A binder for this site on a DUF5062 family protein from Psychromonas faces a mixed surface. Nonpolar side chains and exposed loop backbone lie among acidic and basic groups, so it must cover greasy patches without leaving charges buried and unpaired.

The target sequence: MKKIKNESQLLQHAIKLGAAYAVKRGYAGIDSTTSVKDKQECIYRLLVQDKLITPLNEADENTANIRHKLVIWIMKNLPADHSLLK

The starting binder, a 117-residue nanobody: EVQLVESGGGLVQPGRSLTLSCAASGFKVSSRSMGWYRQAPGKQRELVAAILAIITYYADSVKGRFTISRDNAKNSIYLQMNSLRPEDTALYYCAAEKDRYSDELYWGQGTQVTVSS

Backbone model:
């Protein structure tokens, strides 16, 4: 898996935007008590369901690979001049 | 083989409650997006509630009255329906995604809910 600059900060942004997207889609259940792992999983599943990202093969569907998918997704959805992409 | 079997429907008075059950076989309910749909006579089937990992969706007409839940040990999902109204009268269907690559759903046979005086 190739290394991505600012990956942890990009993940934090992906979770923030993914949670906001879930609310826009009418989903509830993410709050301050929700683990990072659970947030990643439900955001990933929603993005796949909405065809915004392609699903991982079932054998590769682990926490690290889900995290990577979300990081790639957010990089495509930030402005090109965003500080995290520099 | 995937099967979804709904139960718990019936005739009830307005303001009362019902719990619908959907027993799944052929897959783990924890592994798929699932939901409850309903279809009233002469109307299109509509999504009532959905559960996707830890997040839930409710149609505006049922928010605050209906609750979807999942029991992984019983491999089932439920719809708790409180404060029932005549407009909730419909055939209620359990549904599950077939796979992560298509829009197709598995459907149960439906269970009738009738809310009338």
């Amino acid at each position: 898996m190739k290394k991505i600059k600012n990956e942890s900060q990009l993940l934090q942004h992906a979770i923030k935007l993914g949670a906001a997207y879930a609310v826009k889609r009418g989903y509830a259940g993410i709050d301050s008590t929700t683990s990072v792992k659970d947030k990643q999983e439900c955001i990933y599943r929603l993005l796949v369901q909405d065809k915004l990202i392609t699903p991982l093969n079932e054998a590769d569907e682990n926490t690290a690979n889900i995290r990577h998918k979300l990081v790639i997704w957010i990089m495509k959805n930030l402005p090109a001049d965003h500080s995290l992409l520099k | 083989e995937v099967q979804l079997v709904e139960s718990g429907g019936g005739l009830v008075q307005p303001g009362r409650s019902l719990t619908l059950s959907c027993a799944a076989s052929g897959f783990k309910v924890s592994s798929r997006s699932m939901g409850w749909y309903r279809q009233a006579p002469g109307k299109q089937r509509e999504l009532v509630a959905a559960i996707l990992a830890i997040i839930t969706y409710y149609a505006d007409s049922v928010k605050g009255r209906f609750t979807i839940s999942r029991d992984n040990a019983k491999n089932s999902i439920y719809l708790q329906m409180n404060s029932l109204r005549p407009e909730d009268t419909a055939l209620y269907y359990c549904a599950a995604e077939k796979d992560r690559y298509s829009d197709e759903l598995y459907w149960g046979q439906g269970t009738q809910v009738t809310v009338s005086s």

Numbering runs sequentially along each chain, without an antibody scheme. All structures and outcomes here are computed predictions about the interface, not measurements. Each candidate makes changes to the incumbent, the best binder so far.

If you try R32K, what do you anticipate for binding? A large predicted improvement, and this candidate becomes the incumbent. Arginine and lysine at this CDR1 position both only graze target R45. The gains appear elsewhere: binder S33 hydrogen-bonds to that arginine, binder E97 forms a salt bridge with it, and binder R100 rests against it. The smaller lysine may let these residues settle into place.

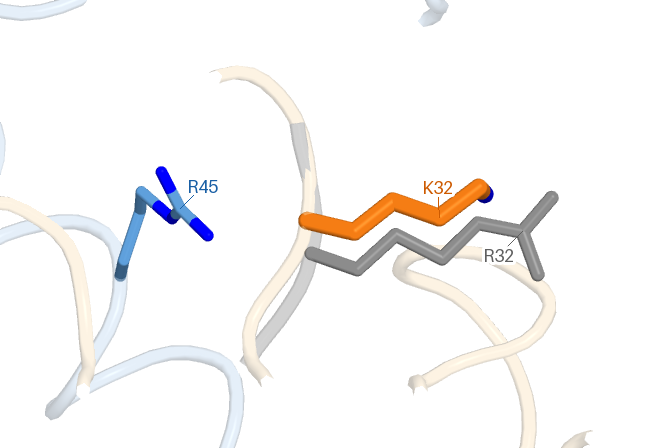
R32K beside target R45, with the old side chain gray, the new one orange and target residues blue. Each close-up shows one of several predicted models, with close polar atoms joined by dashes; the text follows the consensus of the predictions, so the two can differ.

Would I54K+Y101L strengthen the modelled grip? No, it weakens greatly. In the incumbent, I54 in CDR2 lies against target D38 and C42, while Y101 in CDR3 touches target P55 and hydrogen-bonds to target N57 and the L56 backbone. The candidate cannot be placed reliably, so its contacts are unknown and neither change can be singled out.

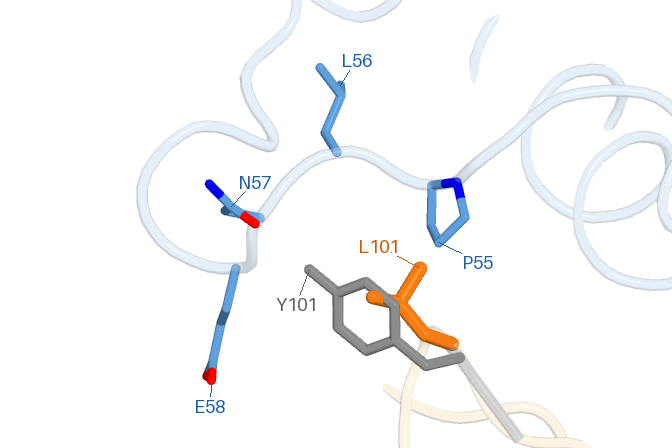
Y101L overlaid on the incumbent's pose, near target P55, L56, N57 and E58.

Is I54Y tolerated without loss of predicted affinity? No, much is lost. Tyrosine meets target D38 and C42 just as isoleucine does, but binder S33 loses its hydrogen bond to target R45. The ring may be too bulky here, although the contacts hardly explain so large a decline.

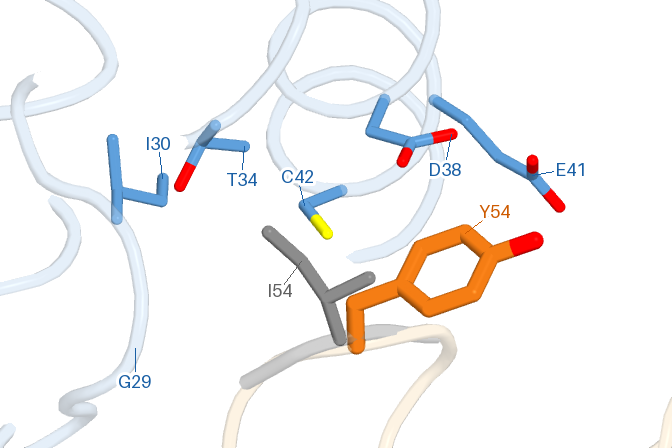
I54Y among target I30, D38, E41 and C42.

What happens to computed binding with R100S? It gets much weaker. Binder R100, in CDR3, lies along target R45 and P55 and forms a salt bridge with target E61. With serine, no dependable complex emerges. Arginine's reach and charge pairing seem to outweigh any repulsion from target R45.

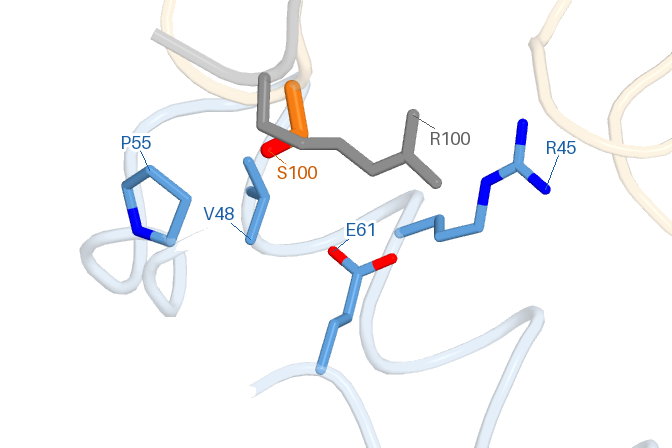
R100S overlaid on the incumbent's pose, near target R45, V48, P55 and E61.

Does I55L hurt predicted binding? No, it helps, and the change is kept. Both isomers at this CDR2 position touch target Y27, I30 and C42, but leucine trades the target's loop residues A28 and G29 for its helical A22 and L46. Branching farther from the backbone probably seats it better in this nonpolar patch, even though binder S33 and A53 each lose a contact.

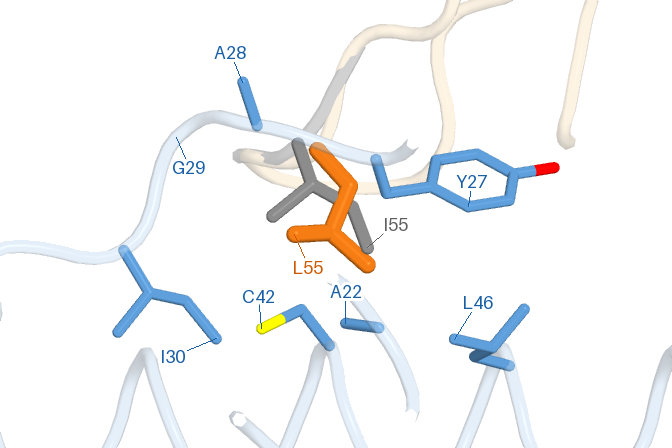
I55L among target A22, Y27, I30, C42 and L46.

What would you expect from I54K+R100S? A steep predicted decline. Lysine gains a salt bridge with target D38 but gives up isoleucine's packing against target I30 and C42. Serine merely brushes target V48, and the bridge to target E61 is gone. R100S already fares badly alone, so the lysine's own effect is unclear.

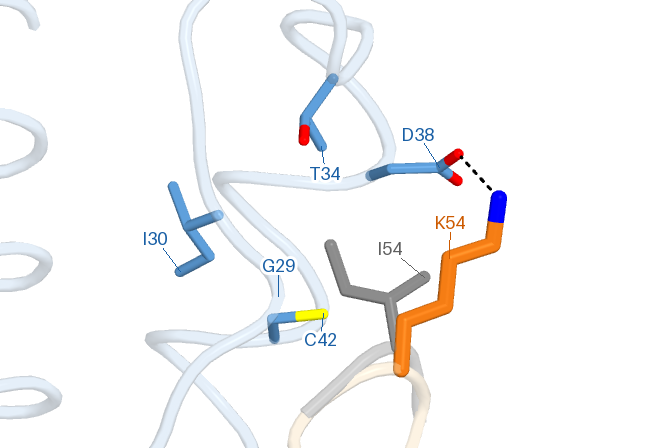
I54K near target I30, D38 and C42.

Would A53E+Y57L tighten the binder's hold? No, the predicted hold is far weaker. In the incumbent's CDR2, A53 sits against target C42, and Y57 covers target G26 and Y27. The candidate finds no convincing placement. Crowding a charge into alanine's space could be responsible, as could removing the aromatic ring.

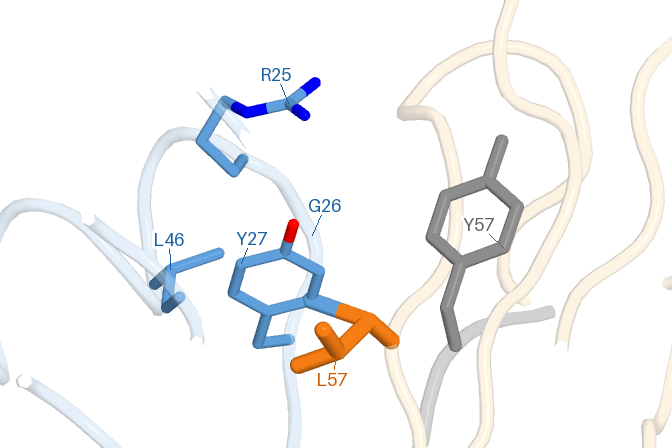
Y57L near target R25, G26, Y27 and L46.

Is T56E+R100K tolerated? No, predicted affinity falls. Glutamate keeps the backbone hydrogen bond between this CDR2 position and target A28. Lysine still touches target P55 but makes no bridge to target E61. Positive charge alone may therefore be insufficient at binder position 100, though the two changes are not separated.

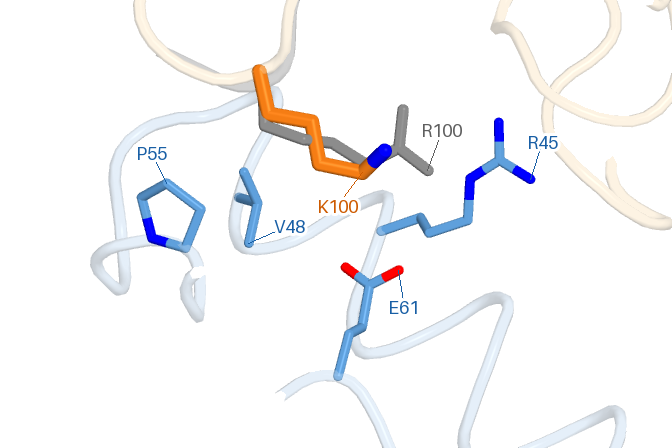
R100K near target R45, V48, P55 and E61.

What happens if we go with S31K? Very little: predicted binding is roughly unchanged, and the incumbent stays. Either residue at this CDR1 position only skims target R45. Binder S33 gains a hydrogen bond to target Q49 while binder E97 and R100 lose contacts with target R45, perhaps an even exchange.

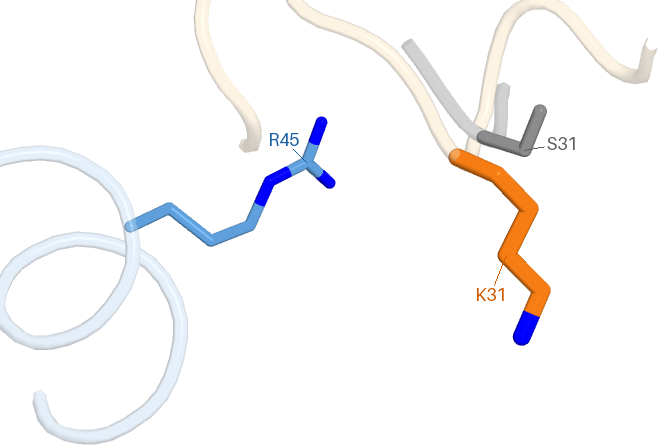
S31K beside target R45.

Does K32Q+Y57K hurt binding? Yes, it is predicted to. Glutamine loses the faint contact with target R45, as binder E97 loses its salt bridge there. Lysine at 57 preserves tyrosine's packing against target G26 and Y27. New contacts with target Q49 and L56 apparently fail to compensate, and the cost cannot be assigned to either change.

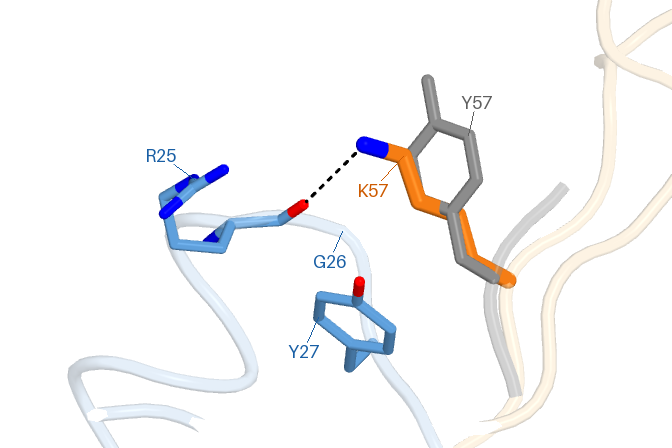
Y57K beside target R25, G26 and Y27.

If you try T56Y, what do you anticipate? Essentially no change in predicted binding, so threonine stays. The backbone hydrogen bond to target A28 persists, and the ring adds packing against target A28 and G29. That extra contact seems to be worth little.

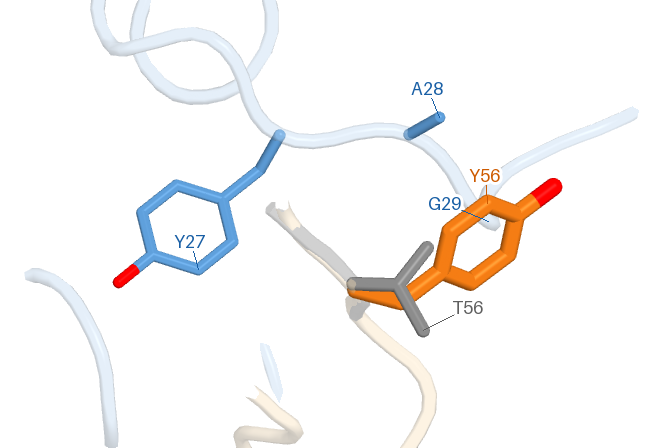
T56Y beside target Y27, A28 and G29.

Would Y101I strengthen the grip? No, modelled binding stays about where it is, and the change is not kept. Both residues lean on target P55 and make a backbone hydrogen bond to target K51. In this incumbent, an aliphatic side chain appears able to do the ring's job.

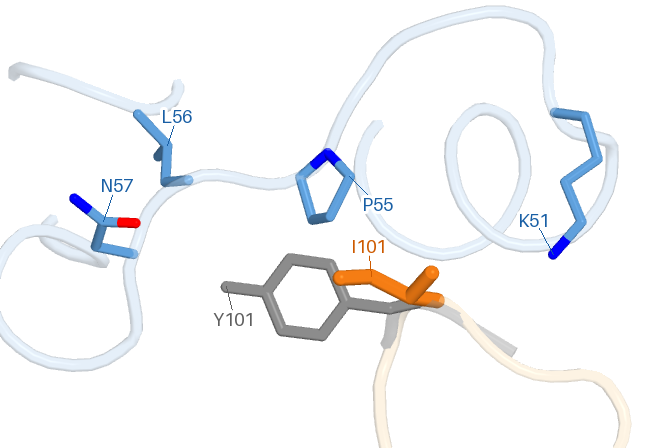
Y101I near target K51, P55, L56 and N57.

Is I54L+Y57K tolerated without loss of affinity? Yes, predicted affinity even improves, and both changes enter the incumbent. Leucine holds on to target D38 and C42 but leaves target I30. Lysine still covers target G26 and Y27 and adds a hydrogen bond to the backbone of target R25, despite their like charges.

Elsewhere, binder S30 and A53 engage target R45 and binder S33 bonds to target Q49, while the salt bridge from binder E97 disappears. This suggests a modest resettling of the interface. Y57K also appears in a losing pair, and neither change is tested alone, so the credit stays with the combination.

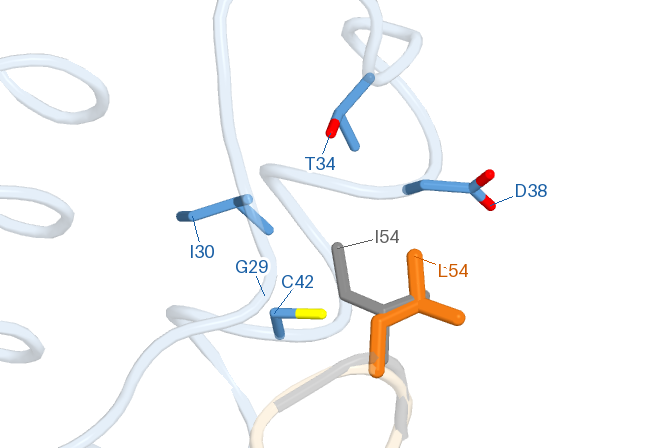
I54L near target I30, D38 and C42.

What does T56V do to computed binding? Nothing much, and the incumbent stands. Valine replaces threonine's hydroxyl with a methyl and retains the bond to target A28. That bond joins two backbones, which probably explains why it survives every side chain tried here.

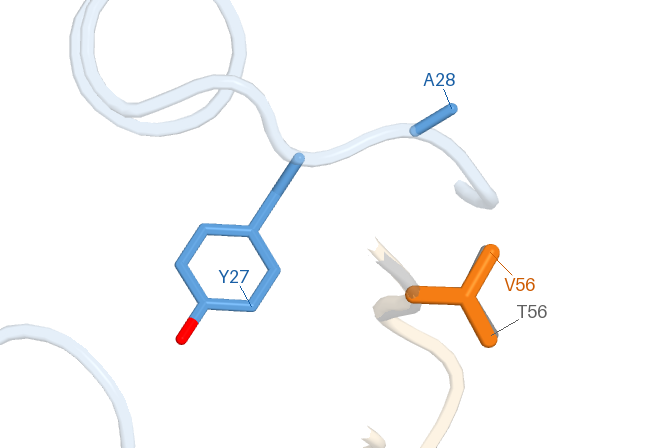
T56V beside target Y27 and A28.

Does L52I+R100E hurt predicted binding? Yes, severely. Isoleucine in CDR2 keeps leucine's contacts with target R45, L46 and Q49 and adds target Y27. Glutamate still touches target P55 but loses arginine's bridge to target E61 and its hydrogen bond to the target's L56 backbone. Charge reversal is a plausible cause, though L52I may contribute.

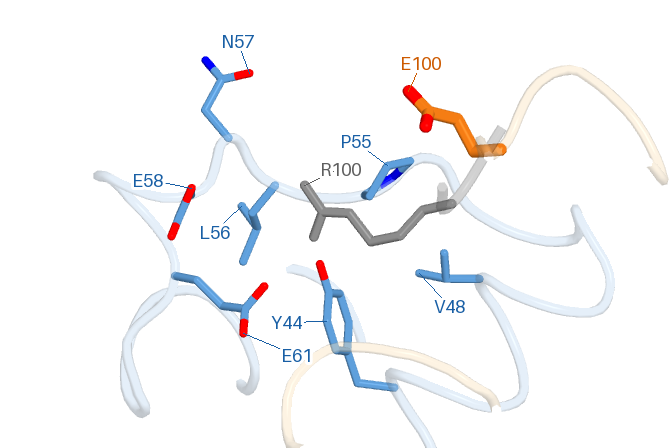
R100E near target P55, L56, E58 and E61.

What outcome would you anticipate from L52E? A large decline in predicted binding. Binder L52 nestles against target R45, L46 and Q49, whereas glutamate yields no trustworthy bound arrangement. The nearby arginine might look like a partner for an acid, but this spot seems to need nonpolar packing.

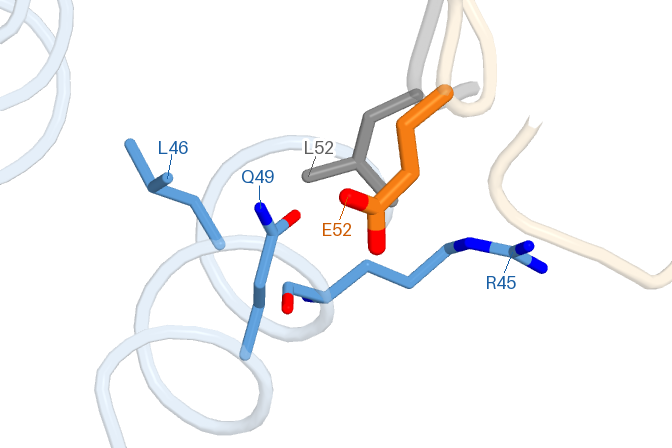
L52E among target R45, L46 and Q49.

Would R100A strengthen the hold on the target? No, the predicted hold weakens. Alanine retains contact with target P55 but cannot bond to target E61 or L56, and binder S30, S31 and A53 all let go of target R45. This single change supports the inference that arginine's polar tip matters.

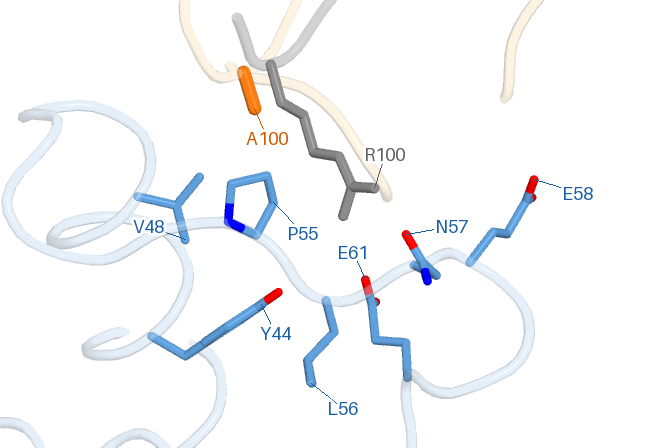
R100A near target V48, P55, L56 and E61.

Is L55F+R100M tolerated? No, predicted affinity drops sharply. Phenylalanine keeps all of leucine's partners and adds target I43. Methionine lies against target V48 and P55 but lacks arginine's polar bonds, and binder S30 and A53 lose target R45. Added nonpolar contact does not rescue the pair, and phenylalanine's own effect remains unknown.

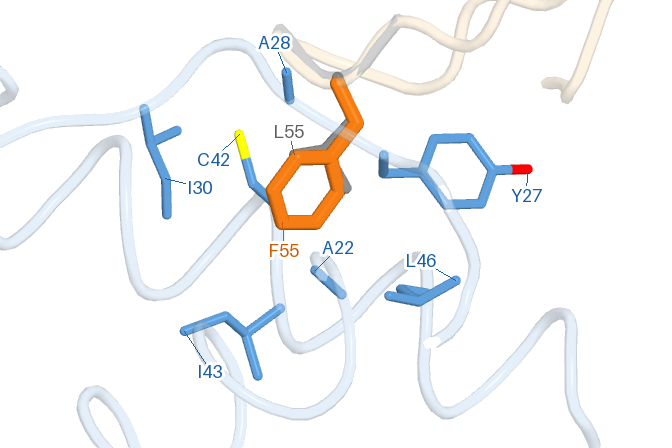
L55F among target A22, Y27, I30, C42, I43 and L46.

The best design overall carries R32K+I54L+I55L+Y57K. It has a confidently modelled interface and is predicted to bind far better than the start.

Its sequence: EVQLVESGGGLVQPGRSLTLSCAASGFKVSSKSMGWYRQAPGKQRELVAAILALLTKYADSVKGRFTISRDNAKNSIYLQMNSLRPEDTALYYCAAEKDRYSDELYWGQGTQVTVSS

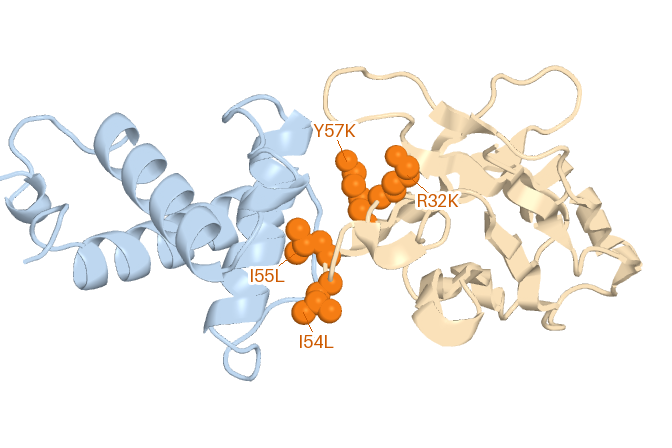
The final complex, with the target pale blue, the binder pale orange and the changed side chains as orange spheres.

For this target, the predictions favor a nonpolar CDR2 flanked by polar contacts. Binder L52, A53, L54 and L55 cover the patch around target C42 and L46, with leucine preferred over isoleucine at 55. In CDR3 they favor arginine at 100, reaching target E61 and the L56 backbone, while binder D103 pairs with target K51. In CDR1, lysine is preferred over arginine at 32, apparently indirectly, and the surrounding serines bond to target R45 and Q49. Lysine suits binder position 57 when paired with L54, and binder positions 31, 56 and 101 allow some variation.

The predictions argue against replacing binder R100, placing an acid at 52 or fitting tyrosine into 54. They also caution against judging a change by one new contact, since an added salt bridge or extra packing can accompany a poorer design.